The target is 1-deoxy-D-xylulose 5-phosphate reductoisomerase from Enterobacterales.

Target sequence, possibly only part of the protein: MKQLTILGSTGSIGCSTLDVVRHNPEHFRVVALVAGKNVTRMVEQCLEFSPRYAVMDDEASAKLLKTMLQQQGSRTEVLSGATSRLRYGSA

Starting nanobody binder, numbered sequentially along its chain: QVQLQESGGGLVQPGGSLRLSCAASGSISSIRLMGWYRQAPGKQRELVAAILGTTMRAYADSVKGRFTISRDNAKNTVYLQMNSLKPEDTAVYYCTAQSDETDDLYWGQGTQVTVSS

The predicted pose of the binder on its target:
């Protein structure tokens, strides 16, 4: 089981990486998803892949994502800012 | 290019109700996330409620149980039903939307809600 942090998860490369994870659930686990401002896609990705962490570039996007995930019963921890990405590195 | 038009604000006594509406127009085919923020004088803008699609809703803790967000996709309109209003709900309420075509939130010009005896 490989643990993954996916940077730019809502972009085309990130979505393609998550497609590989979706088709290989025995081999990969998403630990963190990192994106800019696309809350819509991050909500959907977090509900599908149940990462431990989700990181947004700015606090307004992070607060909206956190509120939405909490009310869907997700345990994903939401963080904001560039320094949050330094805490999680590659898995 | 999305335009958001809010309506339904006004003056109401504590315990009263208001319903806000926000109609989206322009390049709206990819708008899936809509919501409401508010800003009181001297305070930062804060989230009130959001809806993704028509069924996935989120509320700030301060408004849970009193406010309800809903959306009519056919009219591209989001609603905020505000019940049991309190003086601390006094603010300018801004409609927001996010398009799959851009990463930024679009903002309306705001509607004033005043809760006062």

Every structure and binding outcome here is predicted, and nothing has been measured.

## Design 1

With leucine 52 to glycine and methionine 56 to proline, the binder is likely much poorer than the starting design. These CDR2 side chains originally cover the target's Thr40, Val43, Leu47, Met68 and Gln72. The variant has no reliable placement, perhaps because it gives up nonpolar surface and alters the loop's flexibility.

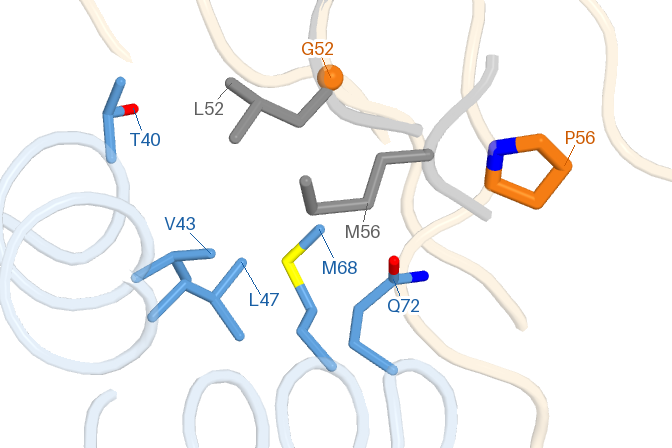
Leucine 52 to glycine and methionine 56 to proline, overlaid on the earlier pose near target Thr40, Val43 and Met68, with old side chains gray, new ones orange and target residues blue. Only one of the repeated predictions is pictured each time, with dashes for its possible hydrogen bonds; the discussion ignores those that don't recur across predictions.

## Design 2

Arginine 32 to asparagine with arginine 57 to histidine makes for a worse predicted binder. In CDR1, Arg32 forms a salt bridge with the target's Glu44, which neutral asparagine cannot reproduce, while Arg57 in CDR2 only grazes the target. The new complex is too uncertain to interpret.

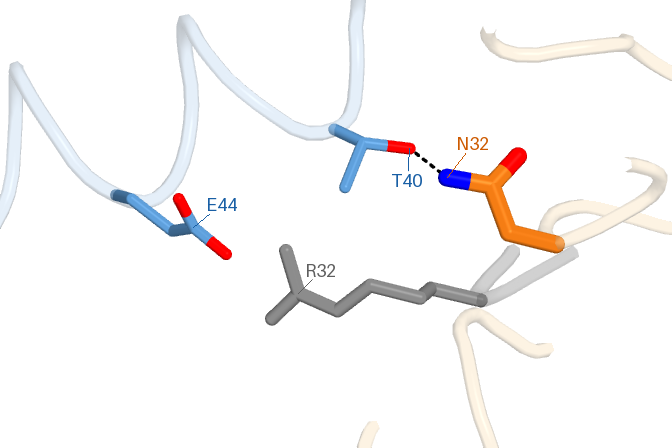
Arginine 32 to asparagine, with target Thr40 and Glu44.

## Design 3

Leucine 33 to valine with leucine 52 to methionine appears to compromise predicted binding severely. Leu33 in CDR1 rests against the target's Val39 and Met68, and Leu52 against Thr40 and Val43. No dependable pose emerges. Both replacements are nonpolar, so reach and shape probably matter too.

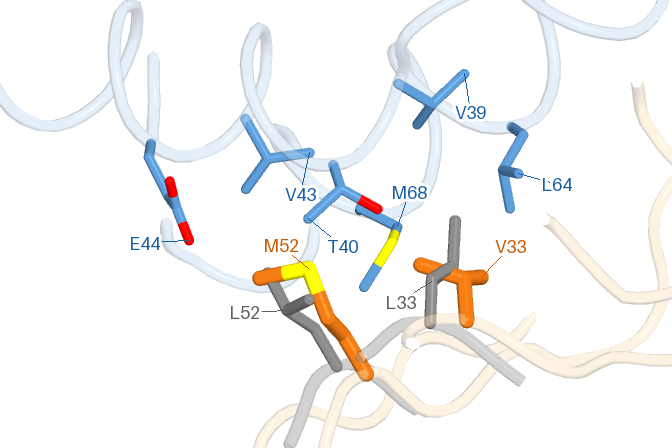
Leucine 33 to valine and leucine 52 to methionine, with target Val39, Thr40, Val43 and Met68.

## Design 4

After alanine 58 to serine and glutamine 98 to arginine, predicted binding deteriorates sharply. Ala58 in CDR2 lies against the target's Thr67 and Met68. Gln98 in CDR3 hydrogen bonds to the target backbone at Lys37, Val39 and Thr40. The variant's position is unresolved, but a longer, charged arginine plausibly cannot replace that amide.

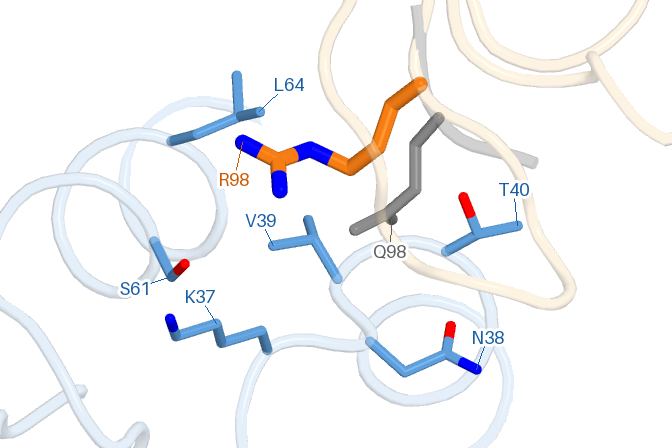
Glutamine 98 to arginine, with target Lys37, Asn38, Val39 and Thr40.

## Design 5

For arginine 32 to leucine with tyrosine 59 to alanine, the computed verdict is unfavorable. Leu32 still touches the target's Thr40 but cannot pair with Glu44. Position 59 in CDR2 loses its backbone hydrogen bond to the target's Gln71, and the binder's new bond from Lys64 to Gln71 seems insufficient compensation.

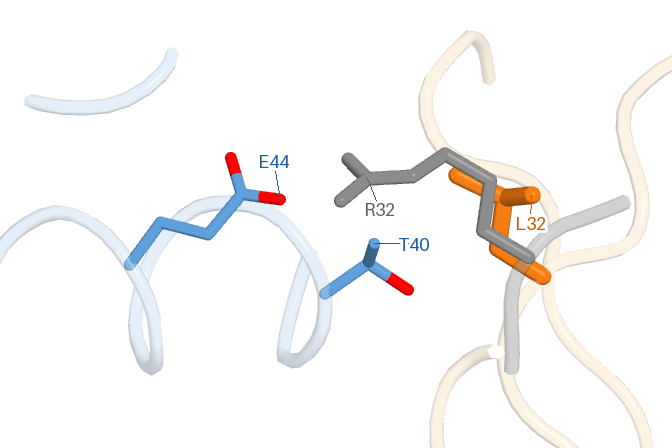
Arginine 32 to leucine, with target Thr40 and Glu44.

## Design 6

Leucine 33 to methionine with methionine 56 to isoleucine likely gives a better binder, and this becomes the working design. Flexible Met33 adds the target's Thr40 to its contacts with Val39 and Met68, and the binder's Asp100 gains a backbone hydrogen bond to Asn38. These gains may outweigh the smaller footprint of Ile56, which keeps only Gln72.

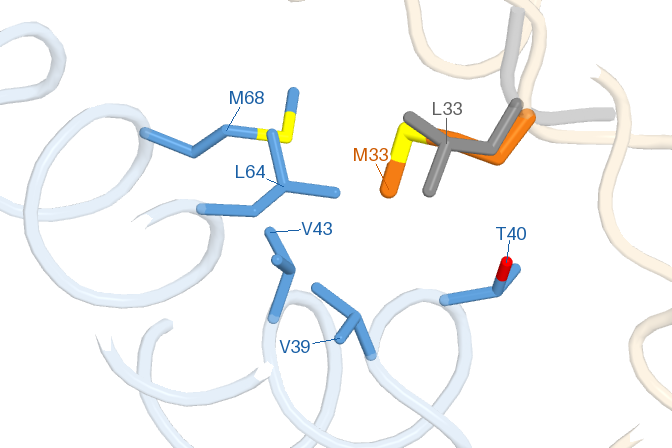
Leucine 33 to methionine, with target Val39, Thr40 and Met68.

## Design 7

Aspartate 100 to asparagine with glutamate 101 to lysine makes for a better predicted binder, and both CDR3 substitutions carry forward. Asn100 keeps the backbone hydrogen bonds to the target's Asn38 and Arg41 and adds a bond to Glu44, which aspartate would tend to repel. That may offset the like-charge pairing of Lys101 with the target's Arg41, which Glu101 only brushed.

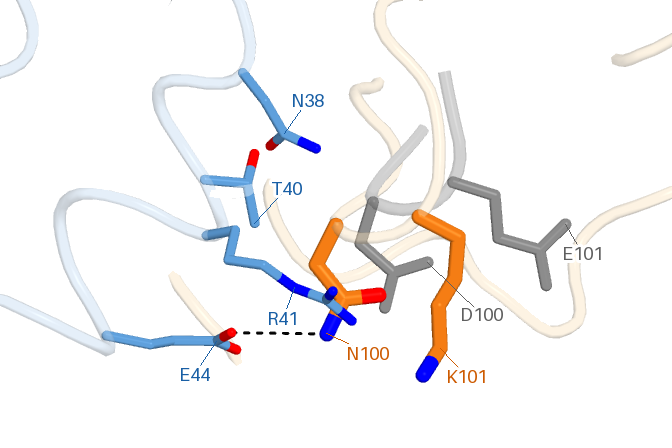
Aspartate 100 to asparagine and glutamate 101 to lysine, with target Asn38, Arg41 and Glu44.

## Design 8

Tyrosine 59 to asparagine with threonine 102 to valine appears to weaken predicted binding. Asn59 retains the backbone hydrogen bond to the target's Gln71, but position 102 in CDR3 loses its own to Asn38. The binder's Arg57 and Asn100 also lose bonds, to Gln72 and Glu44 respectively, suggesting a cost spread across the interface.

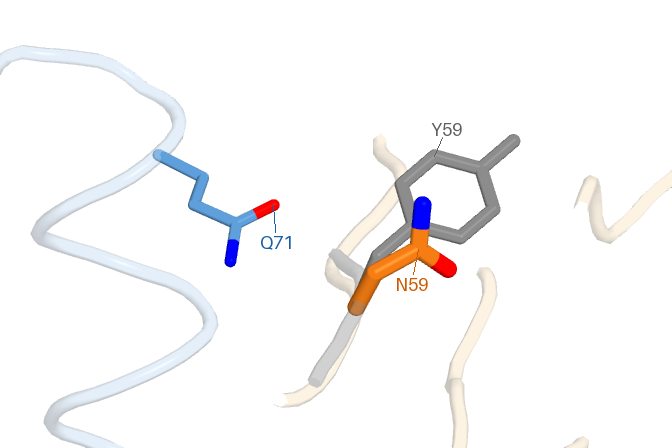
Tyrosine 59 to asparagine, with target Gln71.

## Design 9

After arginine 32 to proline, methionine 33 to glutamine and asparagine 100 to leucine, predicted binding falls steeply. No trustworthy complex results. The substitutions remove both side chains that bond to the target's Glu44 and make position 33 polar, and any of them could be responsible.

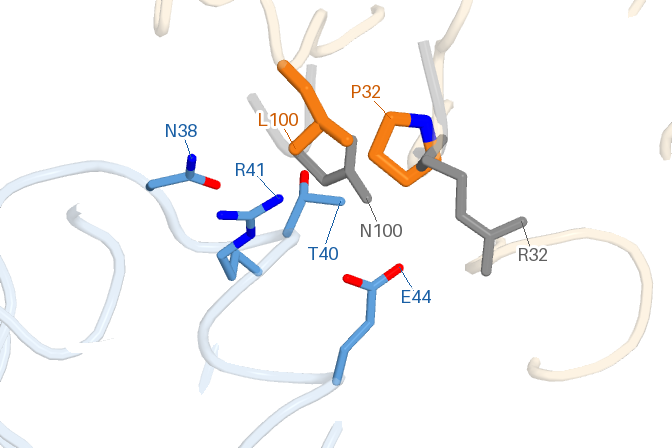
Arginine 32 to proline and asparagine 100 to leucine, overlaid on the earlier pose near target Asn38, Arg41 and Glu44.

## Design 10

The computed verdict on arginine 32 to tyrosine with arginine 57 to lysine is unfavorable. Lys57 preserves the backbone hydrogen bond to the target's Gln72. Tyr32, however, only skims Glu44 where arginine formed a salt bridge, and the binder's Asn100 loses its bond to the same glutamate, a plausible source of the decline.

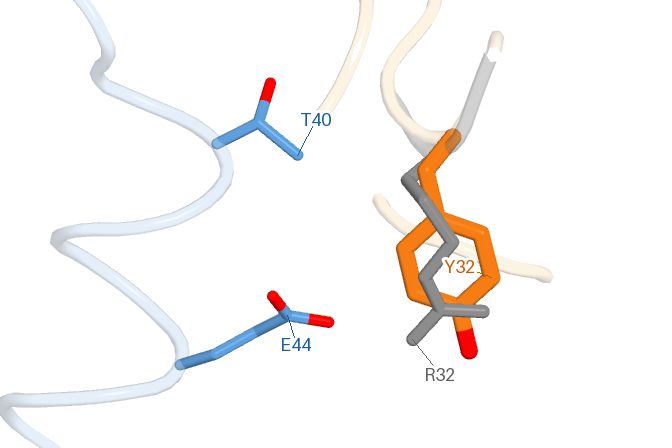
Arginine 32 to tyrosine, with target Thr40 and Glu44.

## Design 11

With isoleucine 56 to phenylalanine and serine 99 to threonine, the binder is likely far poorer than the working design. Phe56 reaches the target's Leu47 and Met68 as well as Gln72, while position 99 in CDR3 stays marginal. The binder's Arg57 loses its bond to Gln72, but the contacts do not explain so large a drop.

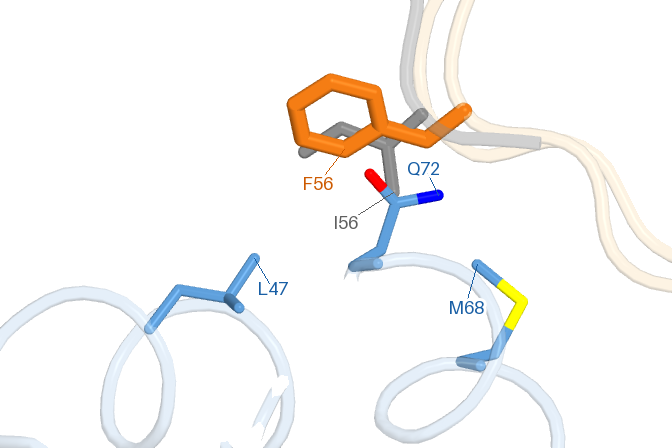
Isoleucine 56 to phenylalanine, with target Leu47, Met68 and Gln72.

## Design 12

Arginine 57 to threonine with alanine 58 to glycine makes for a better predicted binder and becomes the working design. Both new residues make only light contact, and backbone hydrogen bonds to the target's Gln71 and Gln72 disappear. Meanwhile the binder's Ala50 meets Met68 and Ile56 meets Leu47, so the smaller residues may let CDR2 settle against this nonpolar surface.

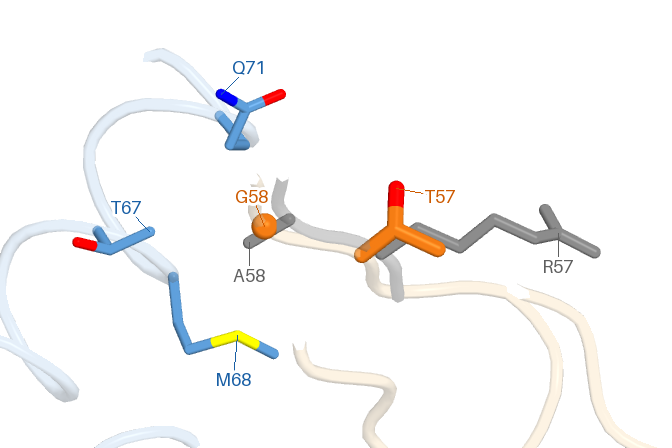
Arginine 57 to threonine and alanine 58 to glycine, with target Thr67, Met68 and Gln71.

## Design 13

Methionine 33 to leucine, threonine 102 to aspartate and aspartate 103 to glutamate together appear neutral for predicted binding and are not retained. Position 33 trades the target's Thr40, Leu64 and Met68 for Val39, and position 102 loses its backbone bond to Asn38. Glu103 in CDR3 adds hydrogen bonds to the target backbone at Lys37 and Asn38, possibly balancing those losses.

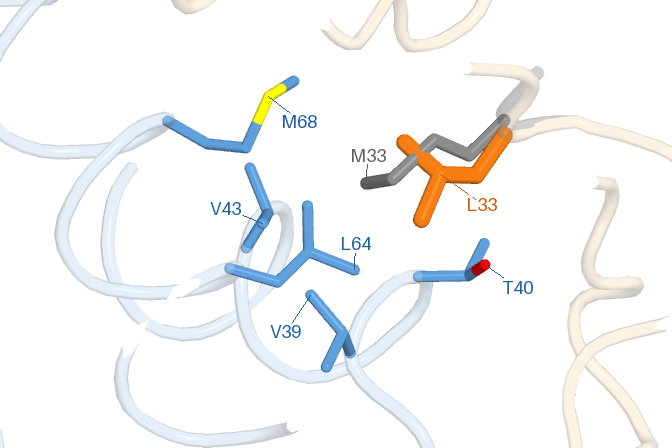
Methionine 33 to leucine, with target Val39, Thr40, Leu64 and Met68.

## Design 14

After methionine 33 to tyrosine, alanine 50 to serine and threonine 57 to alanine, predicted binding deteriorates greatly. Met33 and CDR2's Ala50 both touch the target's Met68, whereas Thr57 is peripheral. The variant cannot be placed reliably, but a rigid ring and added hydroxyls may suit this greasy patch poorly.

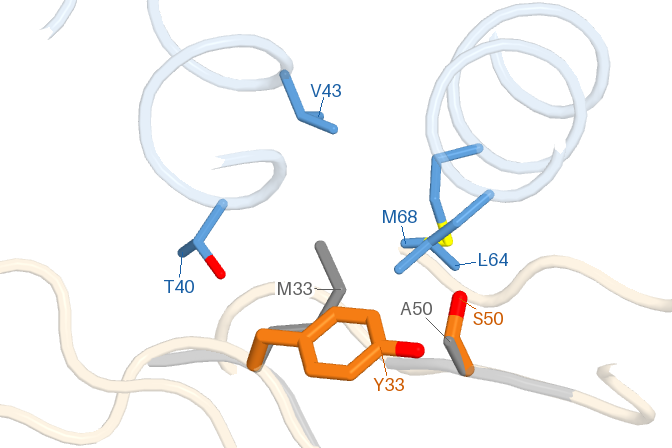
Methionine 33 to tyrosine and alanine 50 to serine, overlaid on the earlier pose near target Leu64 and Met68.

## Design 15

For serine 30 to arginine, leucine 52 to tyrosine and leucine 105 to phenylalanine, the computed verdict is favorable, and all three enter the working design. Where Leu52 touched the target's Val43, Tyr52 lies against Thr40 and hydrogen bonds to Glu44. Phe105 in CDR3 reaches the target's Val39 and Leu64, which leucine did not. Position 30 in CDR1 makes no lasting contact either way, so the aromatic residues are the likelier contributors.

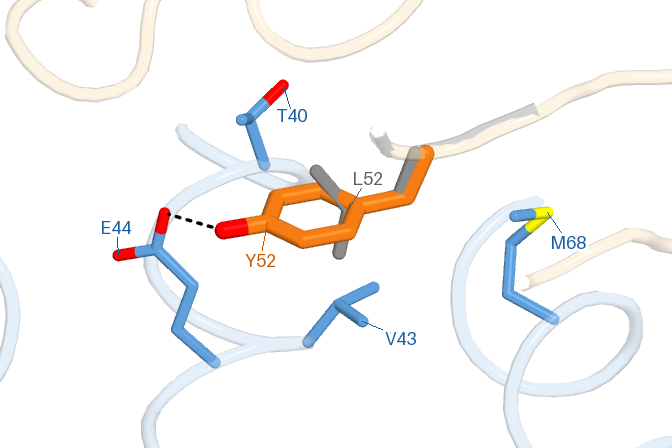
Leucine 52 to tyrosine, with target Thr40, Val43 and Glu44.

## Design 16

With methionine 33 to histidine, alanine 50 to leucine and threonine 57 to serine, the binder is likely much poorer. Met33 in the working design spans the target's Val39, Thr40, Val43, Leu64 and Met68. No credible pose emerges, perhaps because polar histidine fits this patch badly or Leu50 crowds Met68.

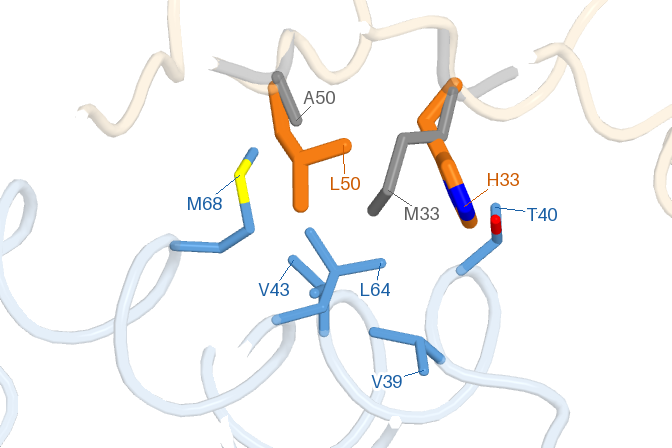
Methionine 33 to histidine and alanine 50 to leucine, overlaid on the earlier pose near target Val39, Val43 and Met68.

## Design 17

Glycine 58 to proline with aspartate 103 to glutamate makes for a far worse predicted binder. Pro58 presses on the target's Thr67 and Met68, which glycine only skirted, while the binder's Ala50 loses Met68 and Met33 loses Val43. Glu103 keeps aspartate's bonds to the target backbone and was part of neutral design 13, so rigid proline is the stronger suspect.

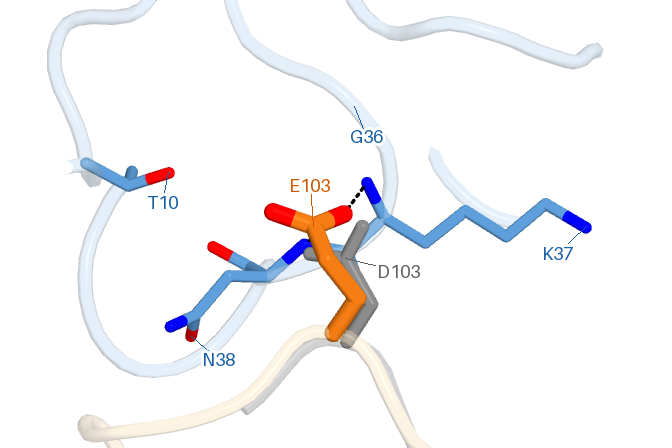
Aspartate 103 to glutamate, with target Gly36, Lys37 and Asn38.

## Design 18

Alanine 50 to tryptophan with asparagine 100 to histidine appears to compromise predicted binding badly, and the complex is unresolved. Tryptophan may be too bulky where alanine meets the target's Met68, and histidine may not reproduce Asn100's fit against Thr40, Arg41 and Glu44.

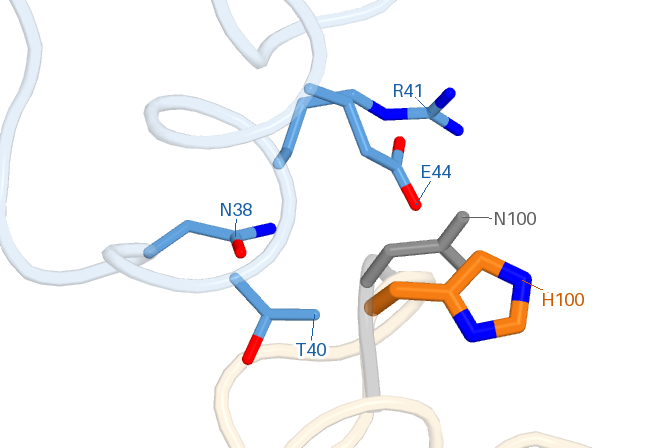
Asparagine 100 to histidine, overlaid on the earlier pose near target Thr40, Arg41 and Glu44.

## Design 19

After isoleucine 56 to valine and tyrosine 59 to aspartate, predicted binding drops sharply. Ile56 contacts the target's Gln72, while Tyr59 only brushes Thr67 and Gln71. The variant has no dependable pose, and these modest contacts do not account for the size of the loss.

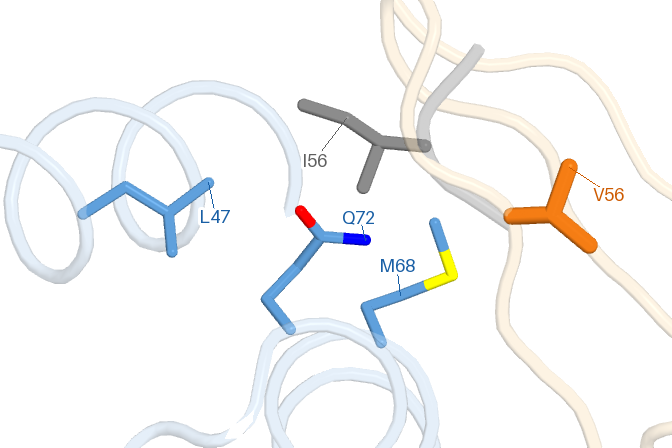
Isoleucine 56 to valine, overlaid on the earlier pose near target Leu47, Met68 and Gln72.

## The resulting binder

Design 15 is the best overall, with a confidently modelled interface and far better predicted binding than the start. It carries Arg30, Met33, Tyr52, Ile56, Thr57, Gly58, Asn100, Lys101 and Phe105.

Final sequence: QVQLQESGGGLVQPGGSLRLSCAASGSISRIRMMGWYRQAPGKQRELVAAIYGTTITGYADSVKGRFTISRDNAKNTVYLQMNSLKPEDTAVYYCTAQSNKTDDFYWGQGTQVTVSS

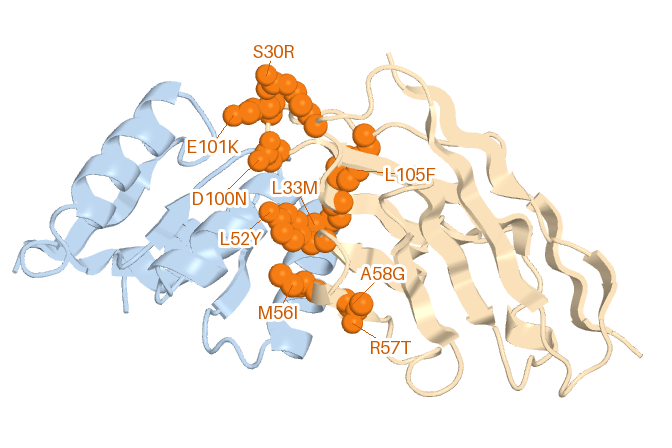
The whole final complex, with the target pale blue, the binder pale orange and side chains that differ from the start as orange spheres.

## What the target wants

Because substitutions were always combined, individual preferences are inferences. Around the target's Glu44, the predictions favor a positive charge and hydrogen bond donors, supplied by the binder's Arg32, Tyr52 and Asn100. Every design replacing Arg32 fares worse.

At the target's Lys37 to Arg41, they favor a polar CDR3, with Gln98 and Asp103 bonding to the exposed backbone and the main chain of positions 100 and 102 bonding to Asn38.

Over the target's Val39, Val43, Leu64 and Met68, they favor nonpolar binder residues: flexible Met33, aromatic Phe105 and small Ala50, with framework Leu47 alongside. Ile56, Thr57 and Gly58 suit the neighboring edge.

The predictions argue against polar or aromatic residues at binder position 33, enlarging Ala50, proline in the contacting parts of CDR1 and CDR2, and replacing Gln98 or Tyr59. Extra contact is not enough in itself, since the designs with Phe56 and Pro58 touch more of the target at those positions yet are predicted to bind far worse.